Side-chain swaps in a minibinder against a Helicobacter YbgC/YbaW family acyl-CoA thioester hydrolase

The surface this binder covered on the Helicobacter YbgC/YbaW family acyl-CoA thioester hydrolase had two parts: an exposed strand edge and a neighbouring patch of helix and loop. The 72-residue minibinder paired its first strand with that edge and laid its second helix over the patch. All structures and binding effects described here came from computation, and none was measured.

Target sequence: MVSYVFYDDTDCGGIVYHANYLVFCERARSLLFFEKGMLPHNTKHGFVVKEIESSFIKTLYLGDKYKVQTTPLEIKSASLILKQEIFRIATCNTALDTPELVFSLKVKLAHIDIHTKKPCKITDSLQDVAGFFTCK

Starting binder: GEDERRAVAALRRLRPGSKMIVRQGDDFPGDLEPVLRRLFRLARNRRPPLAIPEAAHVAVPYRGIDIEFELN

Every swap was made in the binder, and each design was compared with the template, meaning the best design up to that point.

The first design combined L to V at position 14 with L to P at position 39. Predicted affinity was far lower. Binder L14 had reached from a loop to target H18 and F56, while L39 in the second helix lay against target A19 and L22. The variant could not be placed reliably, so its contacts were unknown. Proline lacks the amide hydrogen a helix needs, making it a plausible culprit, though neither swap was tested alone.

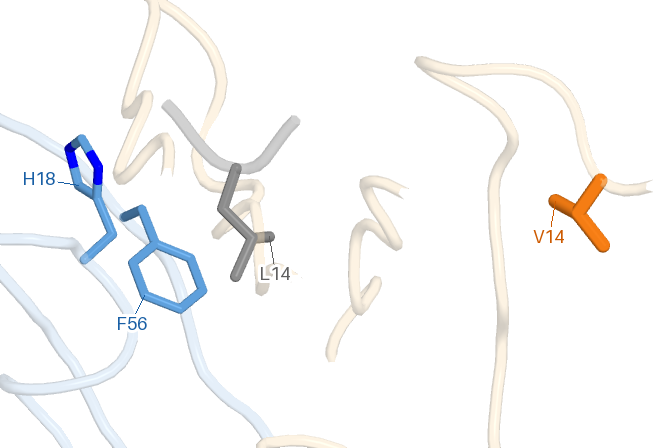
L to V at position 14, overlaid on the earlier pose, with the old side chain gray, the new one orange and target H18 and F56 blue. Only one of the repeated predictions is pictured each time, with dashes for its possible hydrogen bonds; the text counts only contacts that most of the models share.

Pairing S to L at position 18 with D to W at position 31 lowered predicted affinity. Binder L18 kept the backbone hydrogen bond to target F56. In the loop, D31 had hydrogen bonded to the backbone of target V49, whereas tryptophan lost those bonds and leaned on target V48, I112 and K117. The binder also shifted. The extra surface may have been a poor trade for directional bonds, but either swap could have contributed.

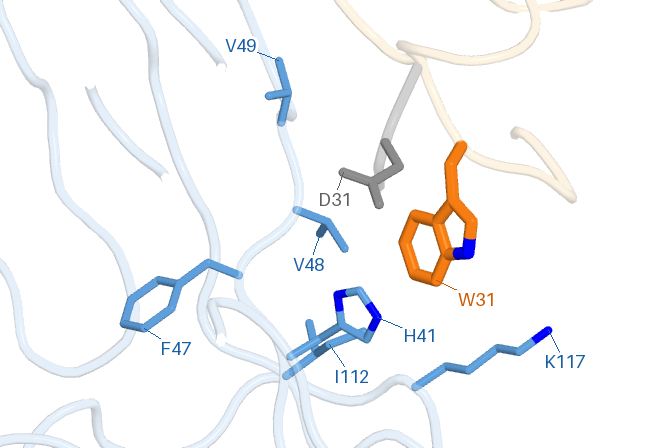
D to W at position 31, with target V48, V49, I112 and K117.

With M to Q at position 20 and L to Y at position 32, predicted affinity came out much lower. Binder Q20 still paired with the backbone of target S54 but lost another hydrogen bond to it. L32 had spanned target V49 through I52, while tyrosine reached only V49 and K50, and binder D31 lost its backbone pairing with V49. A bulky ring may have crowded the strand edge, although the more polar glutamine could also have mattered.

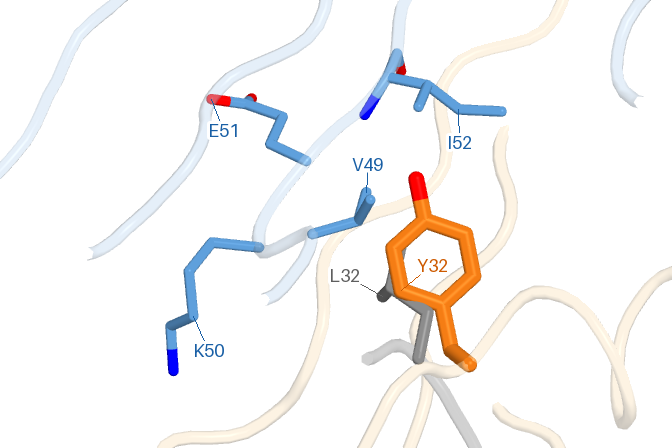
L to Y at position 32, beside target V49, K50, E51 and I52.

L to F at position 14 left predicted affinity about the same. The ring touched target H18 and F56 as leucine had, without the backbone hydrogen bond to H18. This loop site apparently had room for a larger hydrophobic group but gained nothing from it.

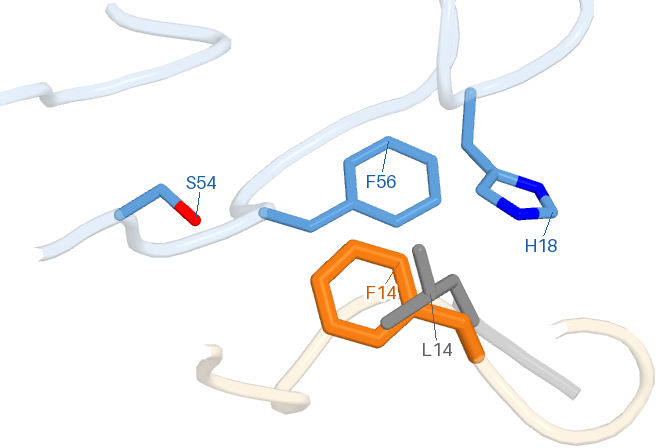
L to F at position 14, with target H18, S54 and F56.

Next came F to W at position 28 and P to N at position 48, and predicted affinity was essentially unchanged. Binder F28 had nestled against target K50, A110, I112 and P119, whereas W28 made only a backbone hydrogen bond to K50. In another loop, N48 turned a glancing contact with target D11 into a backbone hydrogen bond. Either the changes offset each other or the phenylalanine contacts were worth little.

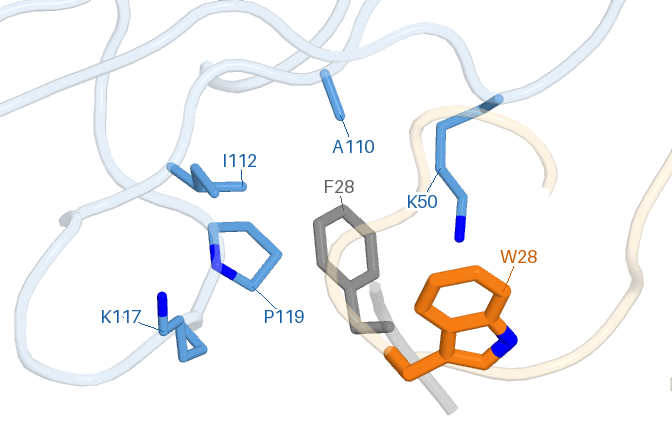
F to W at position 28, with target K50, A110, I112, K117 and P119.

On its own, S to I at position 18 gave lower predicted affinity. The backbone bond to target F56 survived, but the binder shifted: its K19 moved from target S55 to E53, and its F28 left target K50 and A110. A branched hydrophobic side chain here may have changed how the paired strand sat.

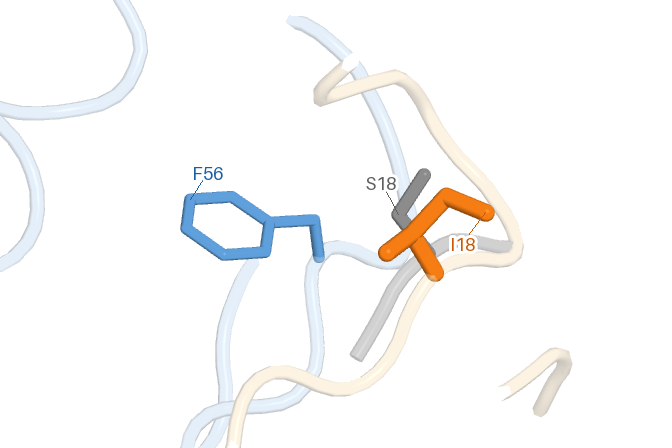
S to I at position 18, next to target F56.

Swapping V to M at position 22 and R to V at position 47 made little difference to predicted affinity. Methionine preserved both the backbone pairing and the side-chain contact with target I52, which probably explained the tolerance. Binder R47 had rested on target C12, while valine only grazed target D11.

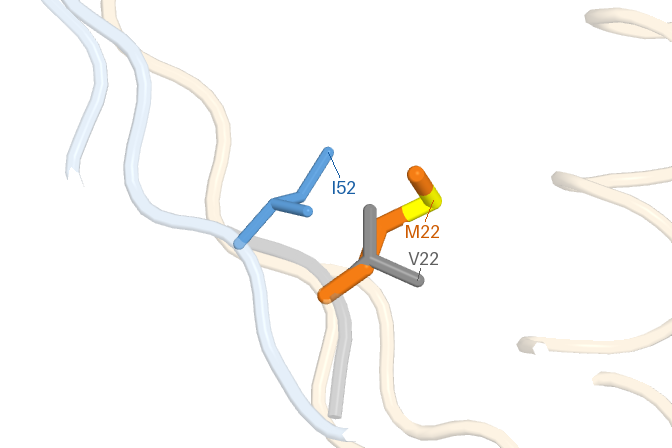
V to M at position 22, against target I52.

After L to V at position 32, predicted affinity was higher, and this design became the template. In the second helix, valine gave up contact with target E51, kept V49, K50 and I52, and added a backbone hydrogen bond to V49. The binder shifted, its E33 formed a salt bridge with target R29, and its F28 lost several contacts. The shorter side chain plausibly let the backbone settle closer to the strand edge.

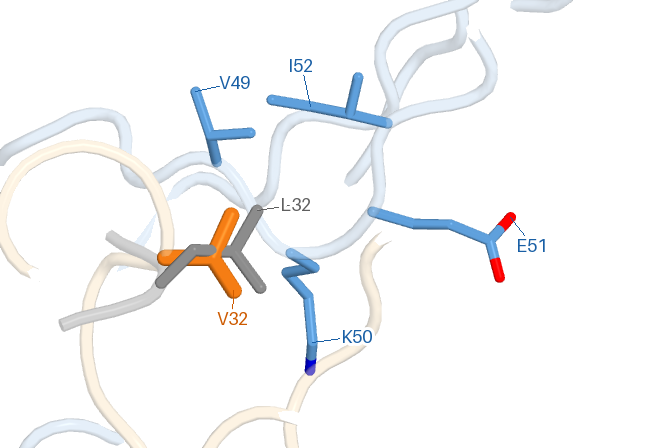
L to V at position 32, with target V49, K50, E51 and I52.

On that template, P to F at position 16 with K to N at position 19 lowered predicted affinity. Phenylalanine added target I57 to the proline's contacts with K58 and T59, and asparagine hydrogen bonded to target S55 where lysine had simply leaned on it. These contacts did not explain the drop, though losing proline may have loosened the loop leading into the strand.

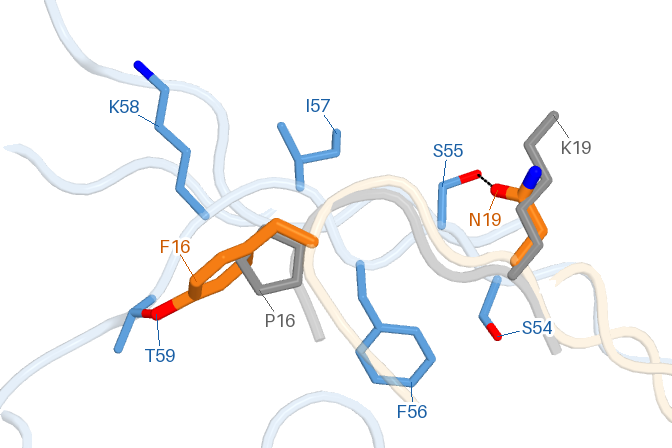
P to F at position 16 and K to N at position 19, along target S54 through T59.

G to V at position 30 kept predicted affinity level. Both residues only brushed target V49 from a binder loop, so the added side chain had little to engage. Neighbouring binder D31 stopped resting against V49 at no evident cost.

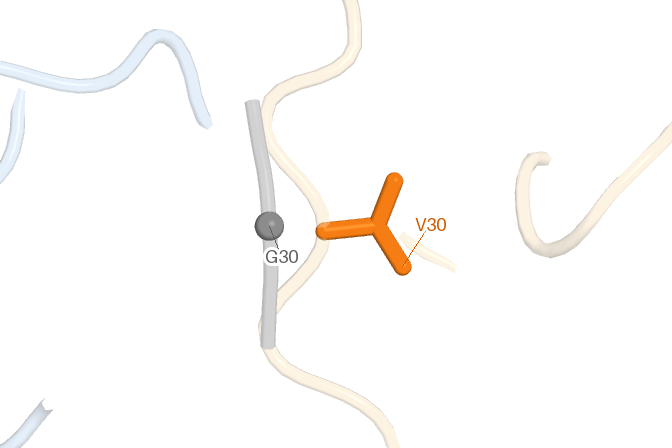
G to V at position 30, with no target residue near enough to draw.

For P to L at position 16 plus K to Q at position 19, predicted affinity was lower. Leucine held on to target K58 but lost T59, while glutamine both touched and hydrogen bonded to target S55. Loop rigidity was again a possible reason, but the lysine had been replaced too, so the two effects could not be separated.

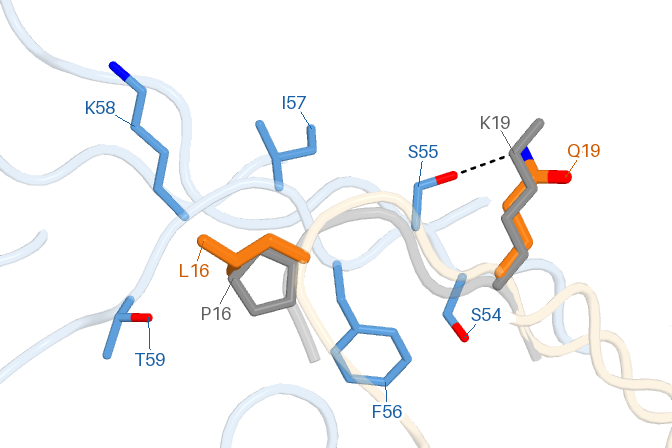
P to L at position 16 and K to Q at position 19, along target S54 through T59.

Another design joined P to F at position 16 with S to W at position 18, and its predicted affinity was far lower. Binder F16 spread over target H18, Y21 and F56 through T59, and W18 kept the backbone bond to F56. Elsewhere, binder I21 lost target E53 and binder R44 lost its hydrogen bond to target D8. Fitting two large rings near the start of the strand may have strained the rest of the interface.

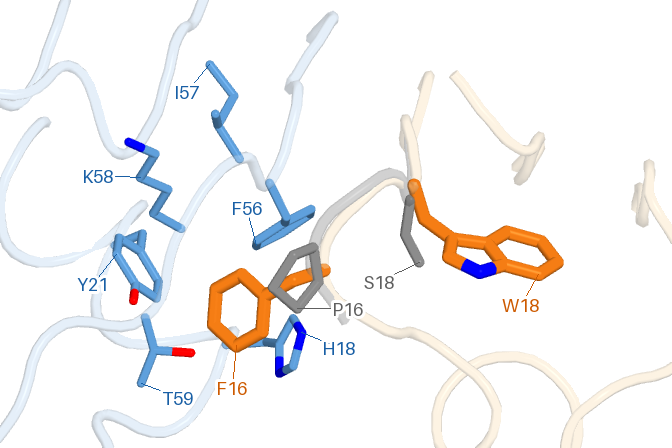
P to F at position 16 and S to W at position 18, with target H18, Y21 and F56 through T59.

R to K at position 23 together with R to G at position 44 produced no real change in predicted affinity. Binder K23 still touched target E51 but lost the salt bridge. In the second helix, R44 had hydrogen bonded to target D8, T10 and Y17 and formed a salt bridge with D11, and glycine kept none of this. New contacts, including binder M20 with target L22 and binder F40 with target V23, may have compensated.

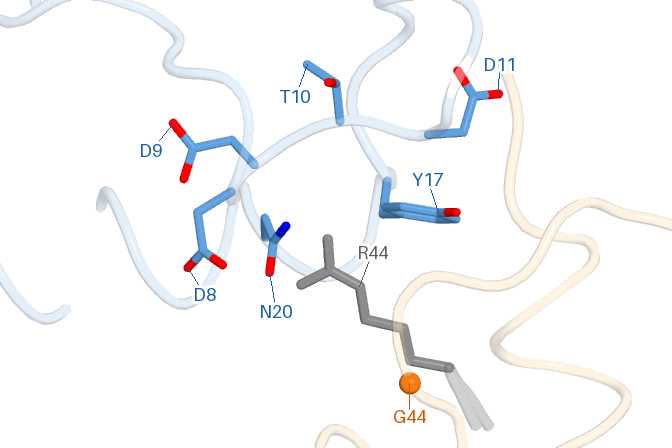
R to G at position 44, with target D8 through D11, Y17 and N20.

When F to I at position 40 was combined with R to K at position 44, predicted affinity was higher, and both swaps entered the template. Isoleucine retained the contacts with target A19 and L22 and the backbone bond to Y17, and now also pressed against Y17. Lysine made its salt bridge with target D8 instead of D11, which paired with binder R12. The smaller side chains may have fitted the helix better around Y17, though neither could be credited alone.

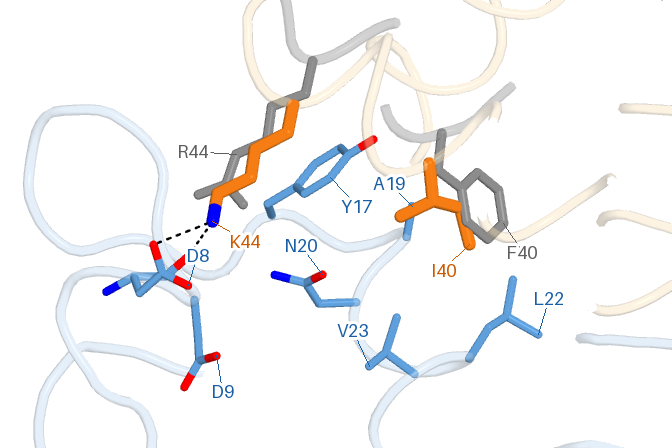
F to I at position 40 and R to K at position 44, with target D8, Y17, A19 and L22.

R to A at position 12 then left predicted affinity about where it was. The swap removed this first-helix residue's salt bridge with target D11 and its contact with target Y17. Charge pairs near solvent often barely repay the cost of shedding water, which could be why this one was dispensable.

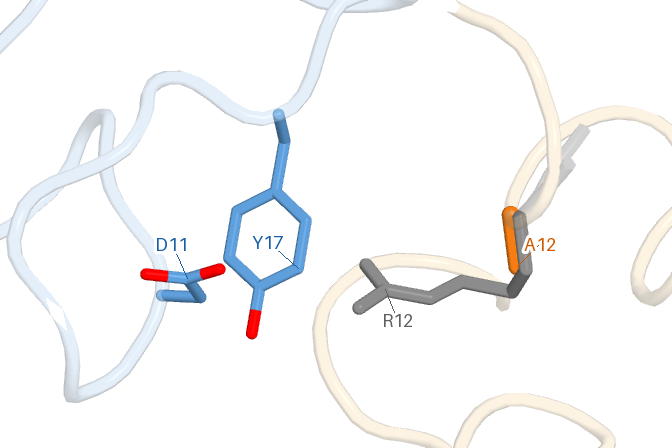
R to A at position 12, with target D11 and Y17.

With A to E at position 59, predicted affinity stayed similar. Neither residue made lasting contact with the target from the binder's second strand, so the new charge presumably had nothing to act on.

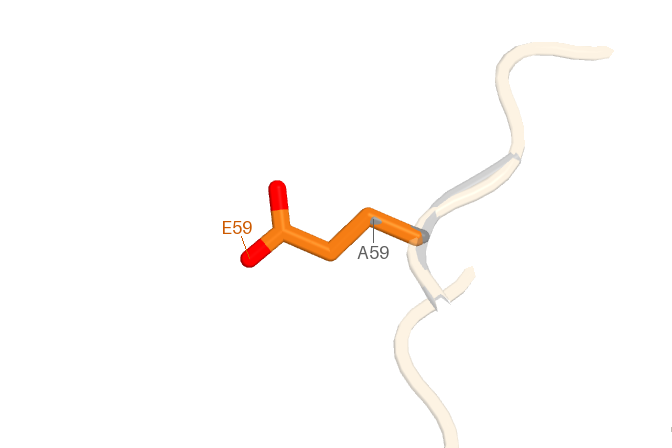
A to E at position 59, with no target residue within drawing range.

A to S at position 43 also gave comparable predicted affinity. Alanine in the second helix had only skimmed target Y17, and serine hydrogen bonded to it. Binder I40 meanwhile lost its hold on Y17, suggesting that one interaction had been exchanged for another.

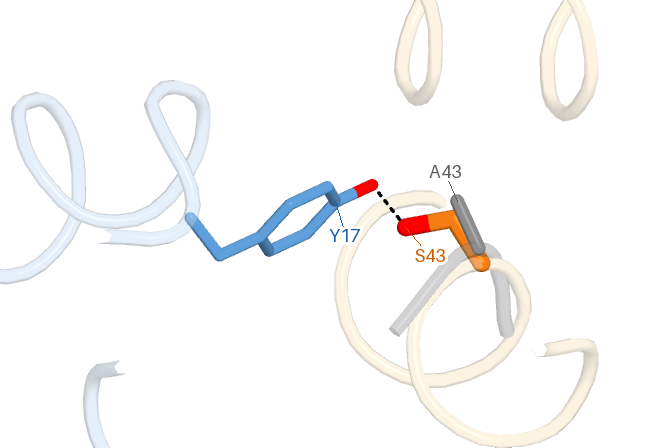
A to S at position 43, beside target Y17.

S to L at position 18, this time alone, resulted in lower predicted affinity. Serine had both paired with the backbone of target F56 and sat snugly against that residue, while leucine kept only the pairing. As with isoleucine, a larger hydrophobic side chain seemed a poor match for this spot.

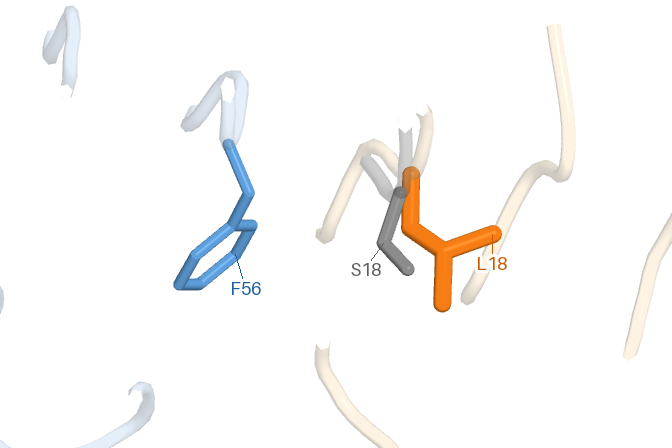
S to L at position 18, next to target F56.

Combining S to D at position 18 with P to D at position 29 left predicted affinity roughly unchanged. Binder D18 kept only the backbone bond to target F56, and loop residue D29 lost the proline's faint contact with target K50. Since leucine had lost the same close contact with F56 and fared worse, size or polarity probably mattered more than that contact, with the caveat that aspartate was not tested alone.

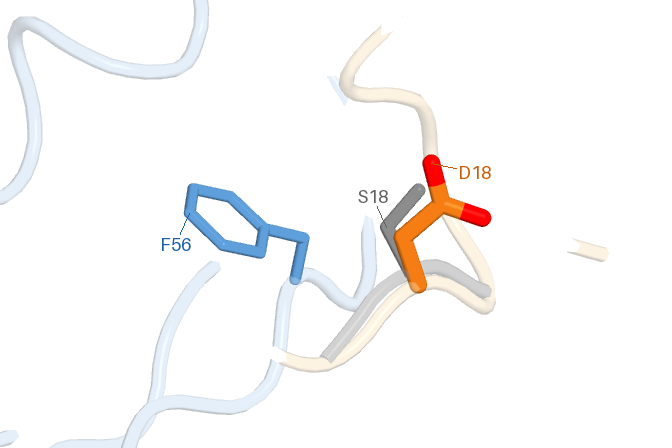
S to D at position 18, next to target F56.

The best design overall carried L to V at position 32, F to I at position 40 and R to K at position 44. Its predicted affinity was far higher than that of the starting binder, and its interface was modelled with confidence.

Final binder: GEDERRAVAALRRLRPGSKMIVRQGDDFPGDVEPVLRRLIRLAKNRRPPLAIPEAAHVAVPYRGIDIEFELN

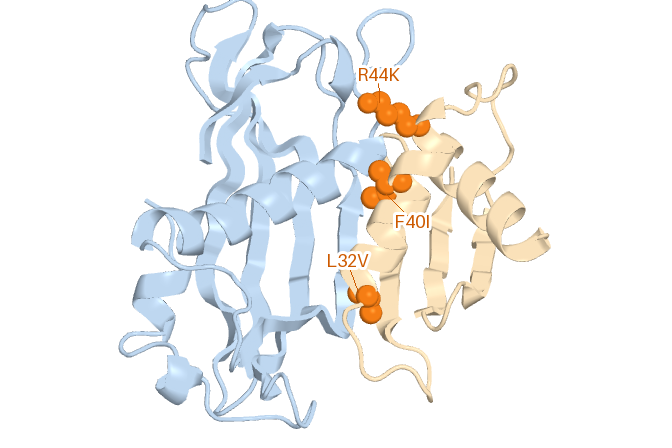
The whole final complex, with the target pale blue, the binder pale orange and the side chains that differ from the start as orange spheres.

Taken together, the predictions favored a binder whose positions 17 to 24 paired backbone to backbone with target K50, I52, S54 and F56, with a compact valine at 32 extending the pairing to target V49. In the second helix they favored the combination of isoleucine at 40, against target Y17, A19 and L22, and lysine at 44, beside target D8. Binder position 18 did best with a small or polar residue, while 14 accepted leucine or phenylalanine and 22 accepted valine or methionine. The swaps tried at binder positions 12, 28, 30, 43 and 59 mattered little.

The clearest thing to avoid was a bulky hydrophobic residue at binder position 18. On the weaker evidence of paired swaps, the predictions also favored keeping binder P16, K19, M20 and D31, and avoiding tyrosine at 32 or proline within the second helix.